# Nanobody substitutions against a Gregarina C2 domain-containing protein

The target is a C2 domain-containing protein from Gregarina niphandrodes.

Target sequence: MQLSVTIHSAAGFQKHTGLVDKTDIYVELQCGAQSWRTSVAKDAGSHGSFEETWTFEADPGLSEILIKACDAKHLQSDELLAQGKIHFDQRPGFFYTGEVALQDDKHGREPCIRMTIQCS

Starting nanobody, numbered sequentially: QVQLQESGGGLVQPGGSLTLSCAASGYTFSDSDMGWFRQAPGKENEGVAAIWAGNGYTTYADSVKGRFTISRDNAKDTVYLRMNSLKPEDTAIYYCASRPYDGGSGPLQRYWGQGTQVTVSS

Computed backbone of the complex, before any changes:
């Protein structure tokens, strides 16, 4: 079925230092063998806006999207900030919009992604 | 096809100065964050300086802060590294790197030039 996944915004990614280091966020999605990522939202540690849509044909039987929020580092390798999953039903007319809580691997915070999923 | 070509390397005495250039092509340069990295023989690659697209914000490795200046000229699709007060420890191959930050398939990658040698020796 055709899936449209929109990433609206990301929030809850703060730096733990007192220095002026900006966090540049992008979101990677994976559904089965297919993957996609947003552009990089700059200076987005507290809130980043995307409004970017991925439209693709999902393989039959898939019902899960893996979500990774990453920090685009400039002088180092990128950092995984948080990750999670969202379930969907592969049926005509399926619709979800809301916040998806992510698991923060380093800081014990509750970052989230606001997103919409639609099946046609 | 992203292409990056460094120039401006050479031999210089301690305390001297050099300016490196990196000419970019094959993509929208003004949308890309740019950086300089270096690798000395037997050592790991390290980030030296970076400059953001758009706002021009810069960051530097602690080892070069105050001595090196990164800049960009979007009209010429070129990024520069001005290196002052050079030390023998700055001897390395210097690489230009680019990150077009558009969304799409696959991981967010850096694109690399072929490098230019900087040697600081009396």
């Amino acid at each position: 079925m055709q899936l449209s996944v929109t990433i609206h915004s990301a929030a809850g990614f703060q730096k733990h230092t007192g220095l002026v280091d900006k966090t540049d966020i992008y979101v990677e999605l994976q559904c089965g063998a297919q993957s996609w990522r947003t552009s990089v939202a700059k200076d987005a540690g507290s809130h980043g806006s995307f409004e970017e849509t991925w439209t693709f044909e999902a393989d039959p039987g898939l019902s899960e999207i893996l979500i990774k929020a990453c920090d685009a580092k400039h002088l180092q390798s990128d950092e995984l900030l948080a990750q999670g999953k969202i379930h969907f039903d592969q049926r005509p007319g399926f619709f979800y919009t809301g916040e998806v809580a992510l698991q923060d691997d380093k800081h014990g915070r509750e970052p989230c992604i606001r997103m919409t999923i639609q099946c046609s | 096809q992203v292409q990056l070509q460094e120039s401006g390397g050479g031999l210089v005495q301690p305390g001297g100065s050099l300016t490196l250039s990196c000419a970019a092509s094959g993509y929208t340069f003004s949308d890309s964050d740019m950086g300089w990295f270096r690798q000395a023989p037997g050592k790991e690659n390290e980030g030296v300086a970076a400059i953001w697209a758009g706002n021009g914000y810069t960051t530097y490795a602690d080892s070069v802060k105050g001595r090196f200046t990164i800049s960009r000229d979007n009209a010429k699709d070129t990024v520069y590294l001005r290196m002052n007060s050079l030390k023998p420890e700055d001897t390395a191959i210097y690489y230009c790197a680019s990150r077009p930050y558009d969304g799409g398939s696959g991981p967010l990658q850096r694109y690399w030039g072929q490098g230019t040698q900087v040697t600081v020796s009396s």

All structures and outcomes here are computed predictions, with no measurements behind them.

## CDR3 and CDR1

With histidine in place of Arg99 and lysine in place of Leu108, both in CDR3, the nanobody ranks far worse. Arg99 originally salt-bridges target Asp78 and hydrogen-bonds to the Lys73 backbone, while Leu108 rests against target Tyr26 and Arg37. The variant cannot be placed reliably, so the starting sequence remains the working design.

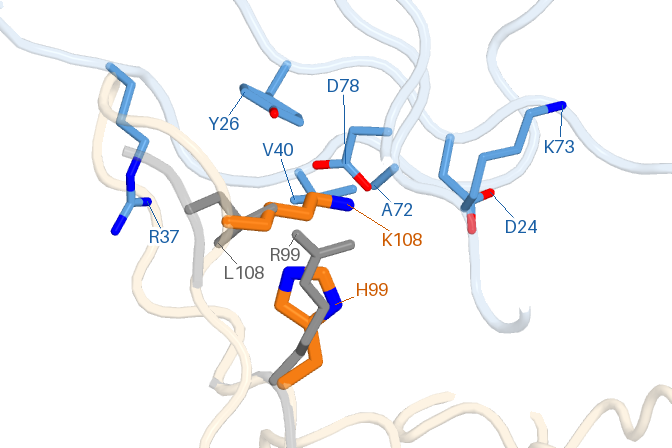
His99 and Lys108 (orange) overlay the old side chains (gray) in the earlier pose, near target Tyr26, Arg37 and Asp78 (blue). These views use one predicted model apiece and draw its polar contacts as dashes; the discussion ignores those that don't recur across predictions.

Asparagine in place of Gly104 with isoleucine in place of Pro107 sends computed binding sharply down. Gly104 pairs backbone to backbone with Arg37 in a target strand, which Pro107 only grazes. No convincing pose emerges, perhaps because that pairing needs glycine's flexibility.

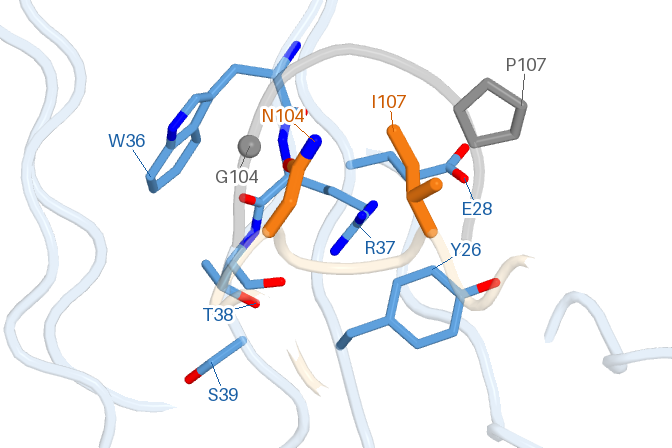
Asn104 and Ile107 are laid onto the earlier pose beside target Glu28 and Arg37.

Serine in place of CDR1's Asp33, with arginine in place of Gly104, is predicted to impair binding severely. Besides altering the same glycine, this removes a carboxylate that engages target Lys42 and His74. The resulting pose is too uncertain to interpret.

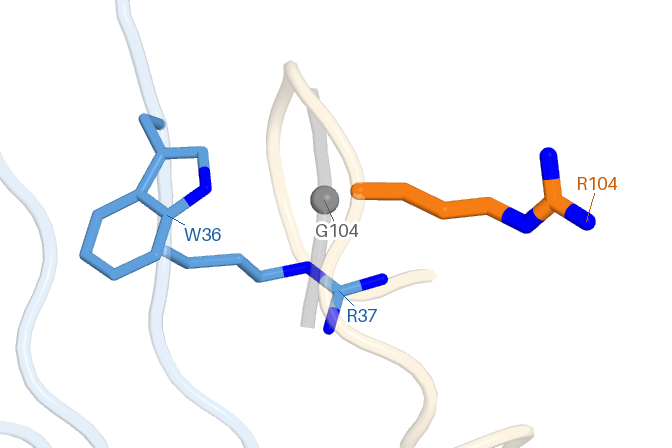
Arginine replaces Gly104 near target Trp36 and Arg37.

A variant with glycine in place of Phe29 and lysine in place of Arg110 ranks much worse. Phe29 has no stable target contact, though it may support CDR1. Arg110 hydrogen-bonds to the target backbone at Lys73, His74 and Gln76, a network lysine's single amine might not sustain, but there is no dependable pose to check.

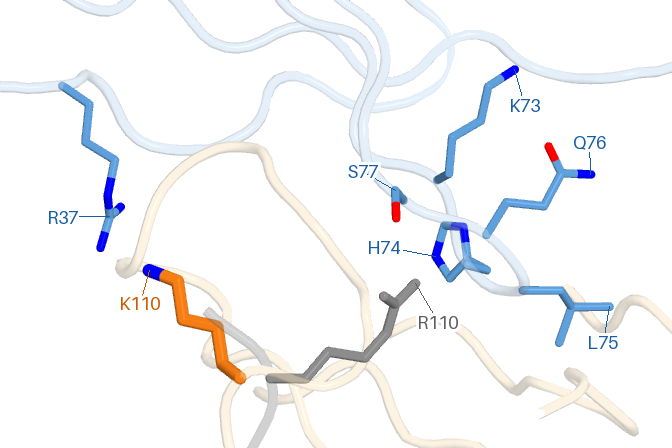
Lysine replaces Arg110 in the earlier pose, beside target Lys73, His74 and Gln76.

## CDR2 and CDR3 along target Ser35 to Asp43

Arginine in place of both Tyr57 and Tyr101 is predicted to improve binding, giving a new working design. In CDR2, position 57 trades packing against target Lys22 for a salt bridge to Asp43. Arg101 retains the backbone pairing with target Val40 and the packing on Val40 and Lys42, despite that lysine's like charge. Binder Ala50 loses touch with target Leu75. The new bridge may explain the gain, although neither substitution is tested alone.

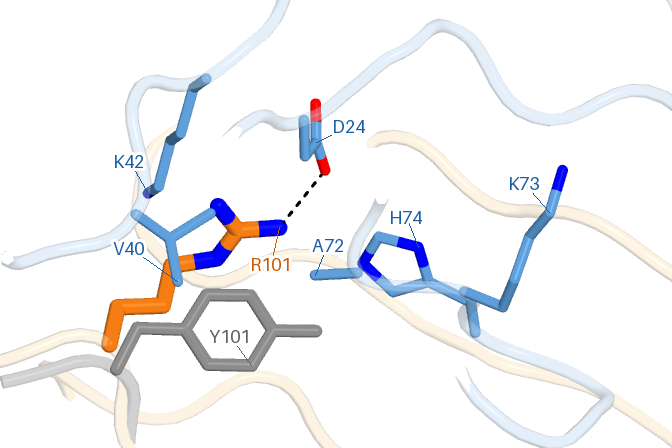
Arginine replaces Tyr101 near target Asp24, Val40 and Lys42.

Computed binding goes up with aspartate in place of Asn55 and glutamate in place of Asp102, and both are kept. Position 55 now brushes target Lys42 instead of Asp43, position 102 keeps its backbone hydrogen bond to target Arg37, and binder Gly106 loses its pairing with target Ser35. These contacts do not explain the improvement.

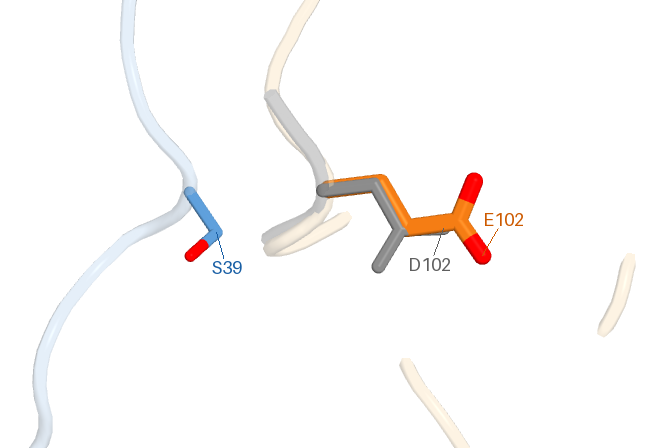
Glutamate replaces Asp102 beside target Ser39.

Glycine in place of Asp55 with alanine in place of Gly106 ranks about the same and is not adopted. The glancing contact with target Lys42 goes, while Ala106 preserves the backbone bond to target Arg37. New contacts, from binder Gly103 to target Ser39 and binder Leu108 to target Val40, bring no net benefit.

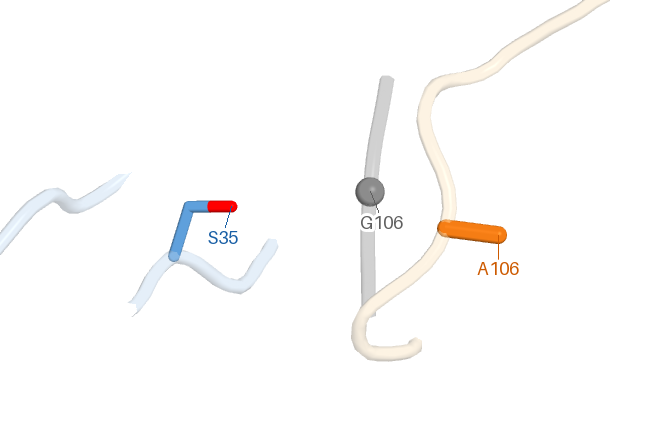
Alanine replaces Gly106 next to target Ser35.

Histidine in place of Arg101 plus aspartate in place of Gly106 is predicted to destabilize the complex greatly. In the working design, Arg101 salt-bridges target Asp24 besides holding Val40, and the Gly106 backbone bonds to target Arg37. A shorter, mostly neutral histidine would probably forfeit the bridge, though the variant yields no trustworthy pose.

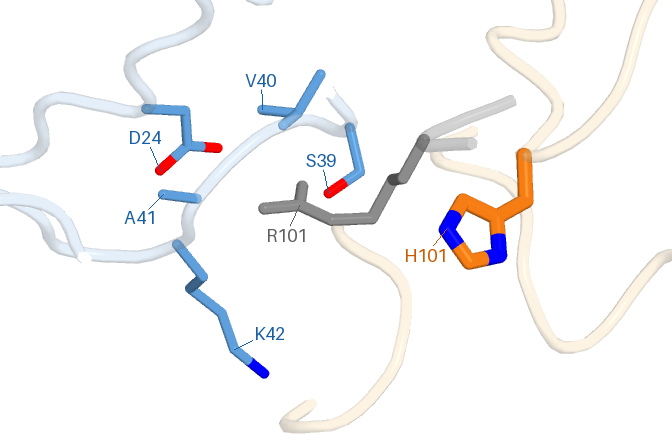
Histidine replaces Arg101 in the earlier pose, near target Asp24, Val40 and Lys42.

## Around target Tyr26 and the Lys73 to Asp78 loop

With methionine in place of Arg99 and arginine in place of Leu108, the variant ranks far better and becomes the working design. Met99 packs against target His74, while Arg108 takes over the salt bridge to target Asp78 and lies against Tyr26 and Val40. Binder Ser105 gains a backbone bond to target Arg37, and Gly106 pairs with target Ser35 again. The substitutions plausibly cooperate, but moving the charge seems insufficient in itself, given how poorly His99 with Lys108 fares.

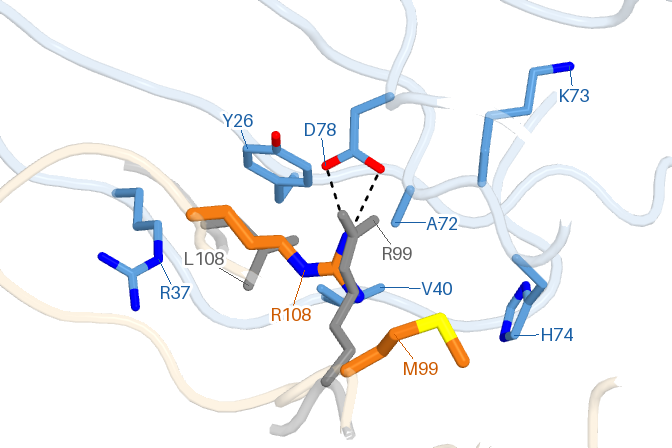
Met99 and Arg108 replace arginine and leucine among target Tyr26, Val40, His74 and Asp78.

Tryptophan in place of CDR2's Ala50 and glutamate in place of Gly103 drive computed binding far down. Alanine simply touches target His74, whereas tryptophan also hydrogen-bonds to it and reaches Leu75. Where glycine made little contact, Glu103 meets target Trp36 and Thr38 but approaches the like-charged Glu52. Binder Asp55 and Arg57 lose their salt bridges to target Lys42 and Asp43, which may outweigh the added packing.

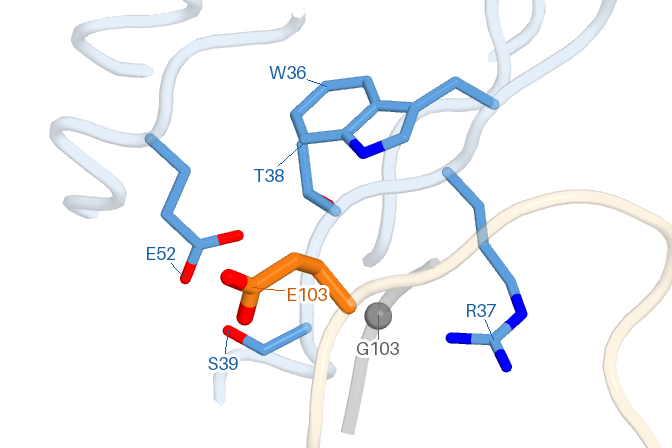
Glutamate replaces Gly103 near target Trp36, Thr38 and Glu52.

Valine in place of Gly103, with leucine in place of Arg108, is predicted to impair binding heavily. Gly103 only skims target Arg37 to Ser39, and a branched side chain might distort CDR3 there. With Met99 present, neither 99 nor 108 can now offer target Asp78 a positive charge. No reliable pose is found.

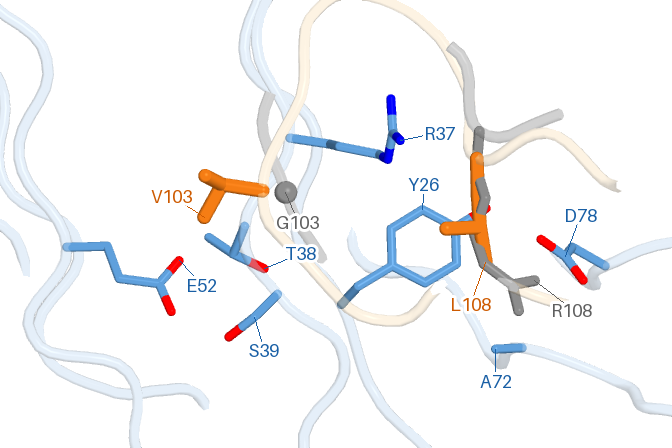
Val103 and Leu108 replace glycine and arginine, with target Tyr26, Thr38 and Asp78 shown.

The design ranks far worse with threonine in place of Ala50 and glycine in place of Arg110. Thr50 extends its packing from target His74 to Leu75, but Gly110 gives up arginine's hydrogen bonds to that loop's backbone, likely the greater cost. Binder Trp52 also loses its hydrogen bond to target Asp24.

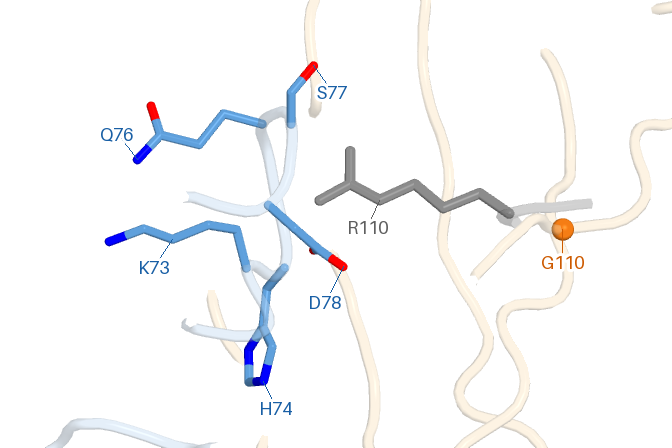
Glycine replaces Arg110 opposite target Lys73, His74 and Gln76.

## The CDR2 face and the middle of CDR3

Tyrosine in place of Arg57 with proline in place of Gly104 is predicted to destabilize the complex severely. Tyrosine cannot salt-bridge target Asp43, and proline lacks both the flexibility and the amide hydrogen that glycine brings to target Arg37. Either could matter, and the model settles on no clear arrangement.

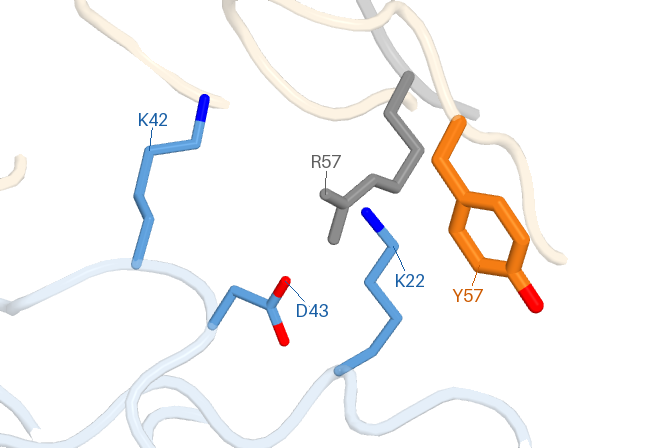
Tyrosine replaces Arg57 near target Lys22, Lys42 and Asp43.

Computed binding drops steeply with glutamine in place of Ala50 and tyrosine in place of Gly103. Both touch more than their predecessors: Gln50 packs against target His74 and Leu75 and bonds to their backbone, while Tyr103 leans on target Thr38. Binder Arg57 gains a bridge to target Asp24, but Trp52 loses its bond there. The contacts give no clear cause, though bulk may disturb the surrounding fit.

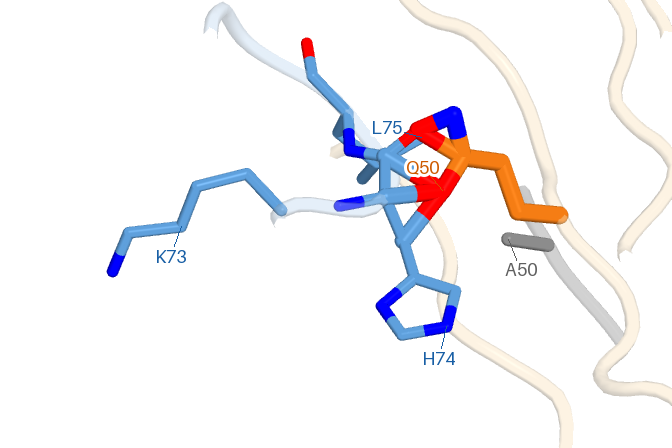
Glutamine replaces Ala50 beside target His74 and Leu75.

Glutamate in place of Asp55 and threonine in place of Ser105 leave computed binding essentially unchanged, so the working design stays. Thr105 keeps the backbone bond to target Arg37, which binder Arg108 now also touches. Glu55 loses the bridge to target Lys42, suggesting that this bridge is dispensable or compensated.

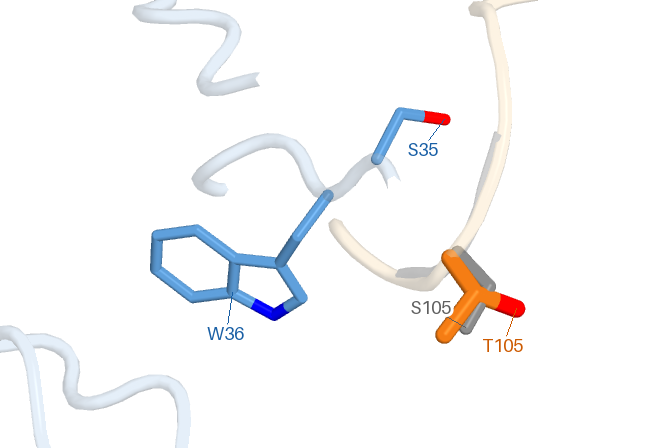
Threonine replaces Ser105 near target Ser35 and Trp36.

Restoring tyrosine in place of Arg57 and leucine in place of Arg108 ranks far worse. The nanobody adopts a different pose, with Tyr57 against target Asp24, Val40 and Lys42, and Leu108 against target Glu28 and Ser35 to Arg37. The lost bridges to target Asp43 and Asp78 probably help set the working design's orientation.

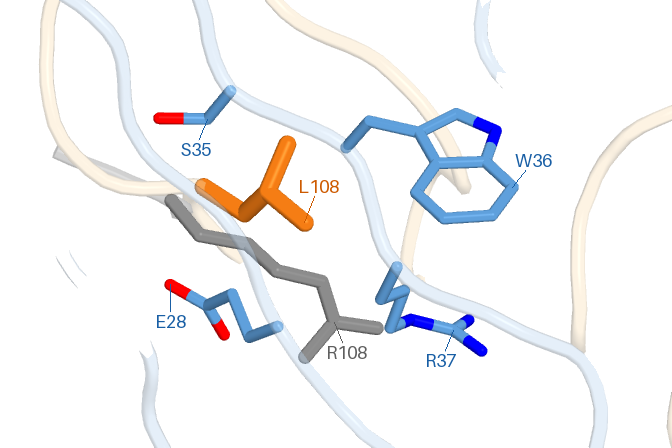
Leucine replaces Arg108 near target Glu28, Trp36 and Arg37, with the old binder laid onto the new pose.

## The whole interface

The best design carries Asp55, Arg57, Met99, Arg101, Glu102 and Arg108. It ranks far better than the start, with a confidently predicted interface.

Final sequence: QVQLQESGGGLVQPGGSLTLSCAASGYTFSDSDMGWFRQAPGKENEGVAAIWAGDGRTTYADSVKGRFTISRDNAKDTVYLRMNSLKPEDTAIYYCASMPREGGSGPRQRYWGQGTQVTVSS

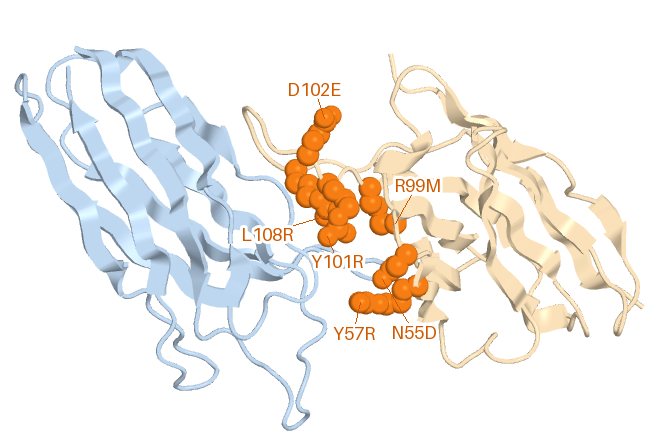
The final complex shows the target in pale blue and the binder in pale orange, with substituted side chains as orange spheres.

The predictions favor binder arginines at 57, 101 and 108, facing target Asp43, Asp24 and Asp78 respectively, and another at 110 to hold the backbone of the target's His74 loop. Binder Asp33, Ala50, Trp52 and Met99 surround that histidine, while binder Phe37 and Thr59 cover target Leu75. The CDR3 backbone at 101, 104 and 106 pairs with target Val40, Arg37 and Ser35.

Because substitutions come in pairs, individual preferences remain inferences. Binder positions 55, 105 and 106 appear to tolerate modest changes. The models favor keeping alanine at 50 and glycine at 103 and 104, and disfavor removing those arginines or adding bulk at the expense of existing polar contacts.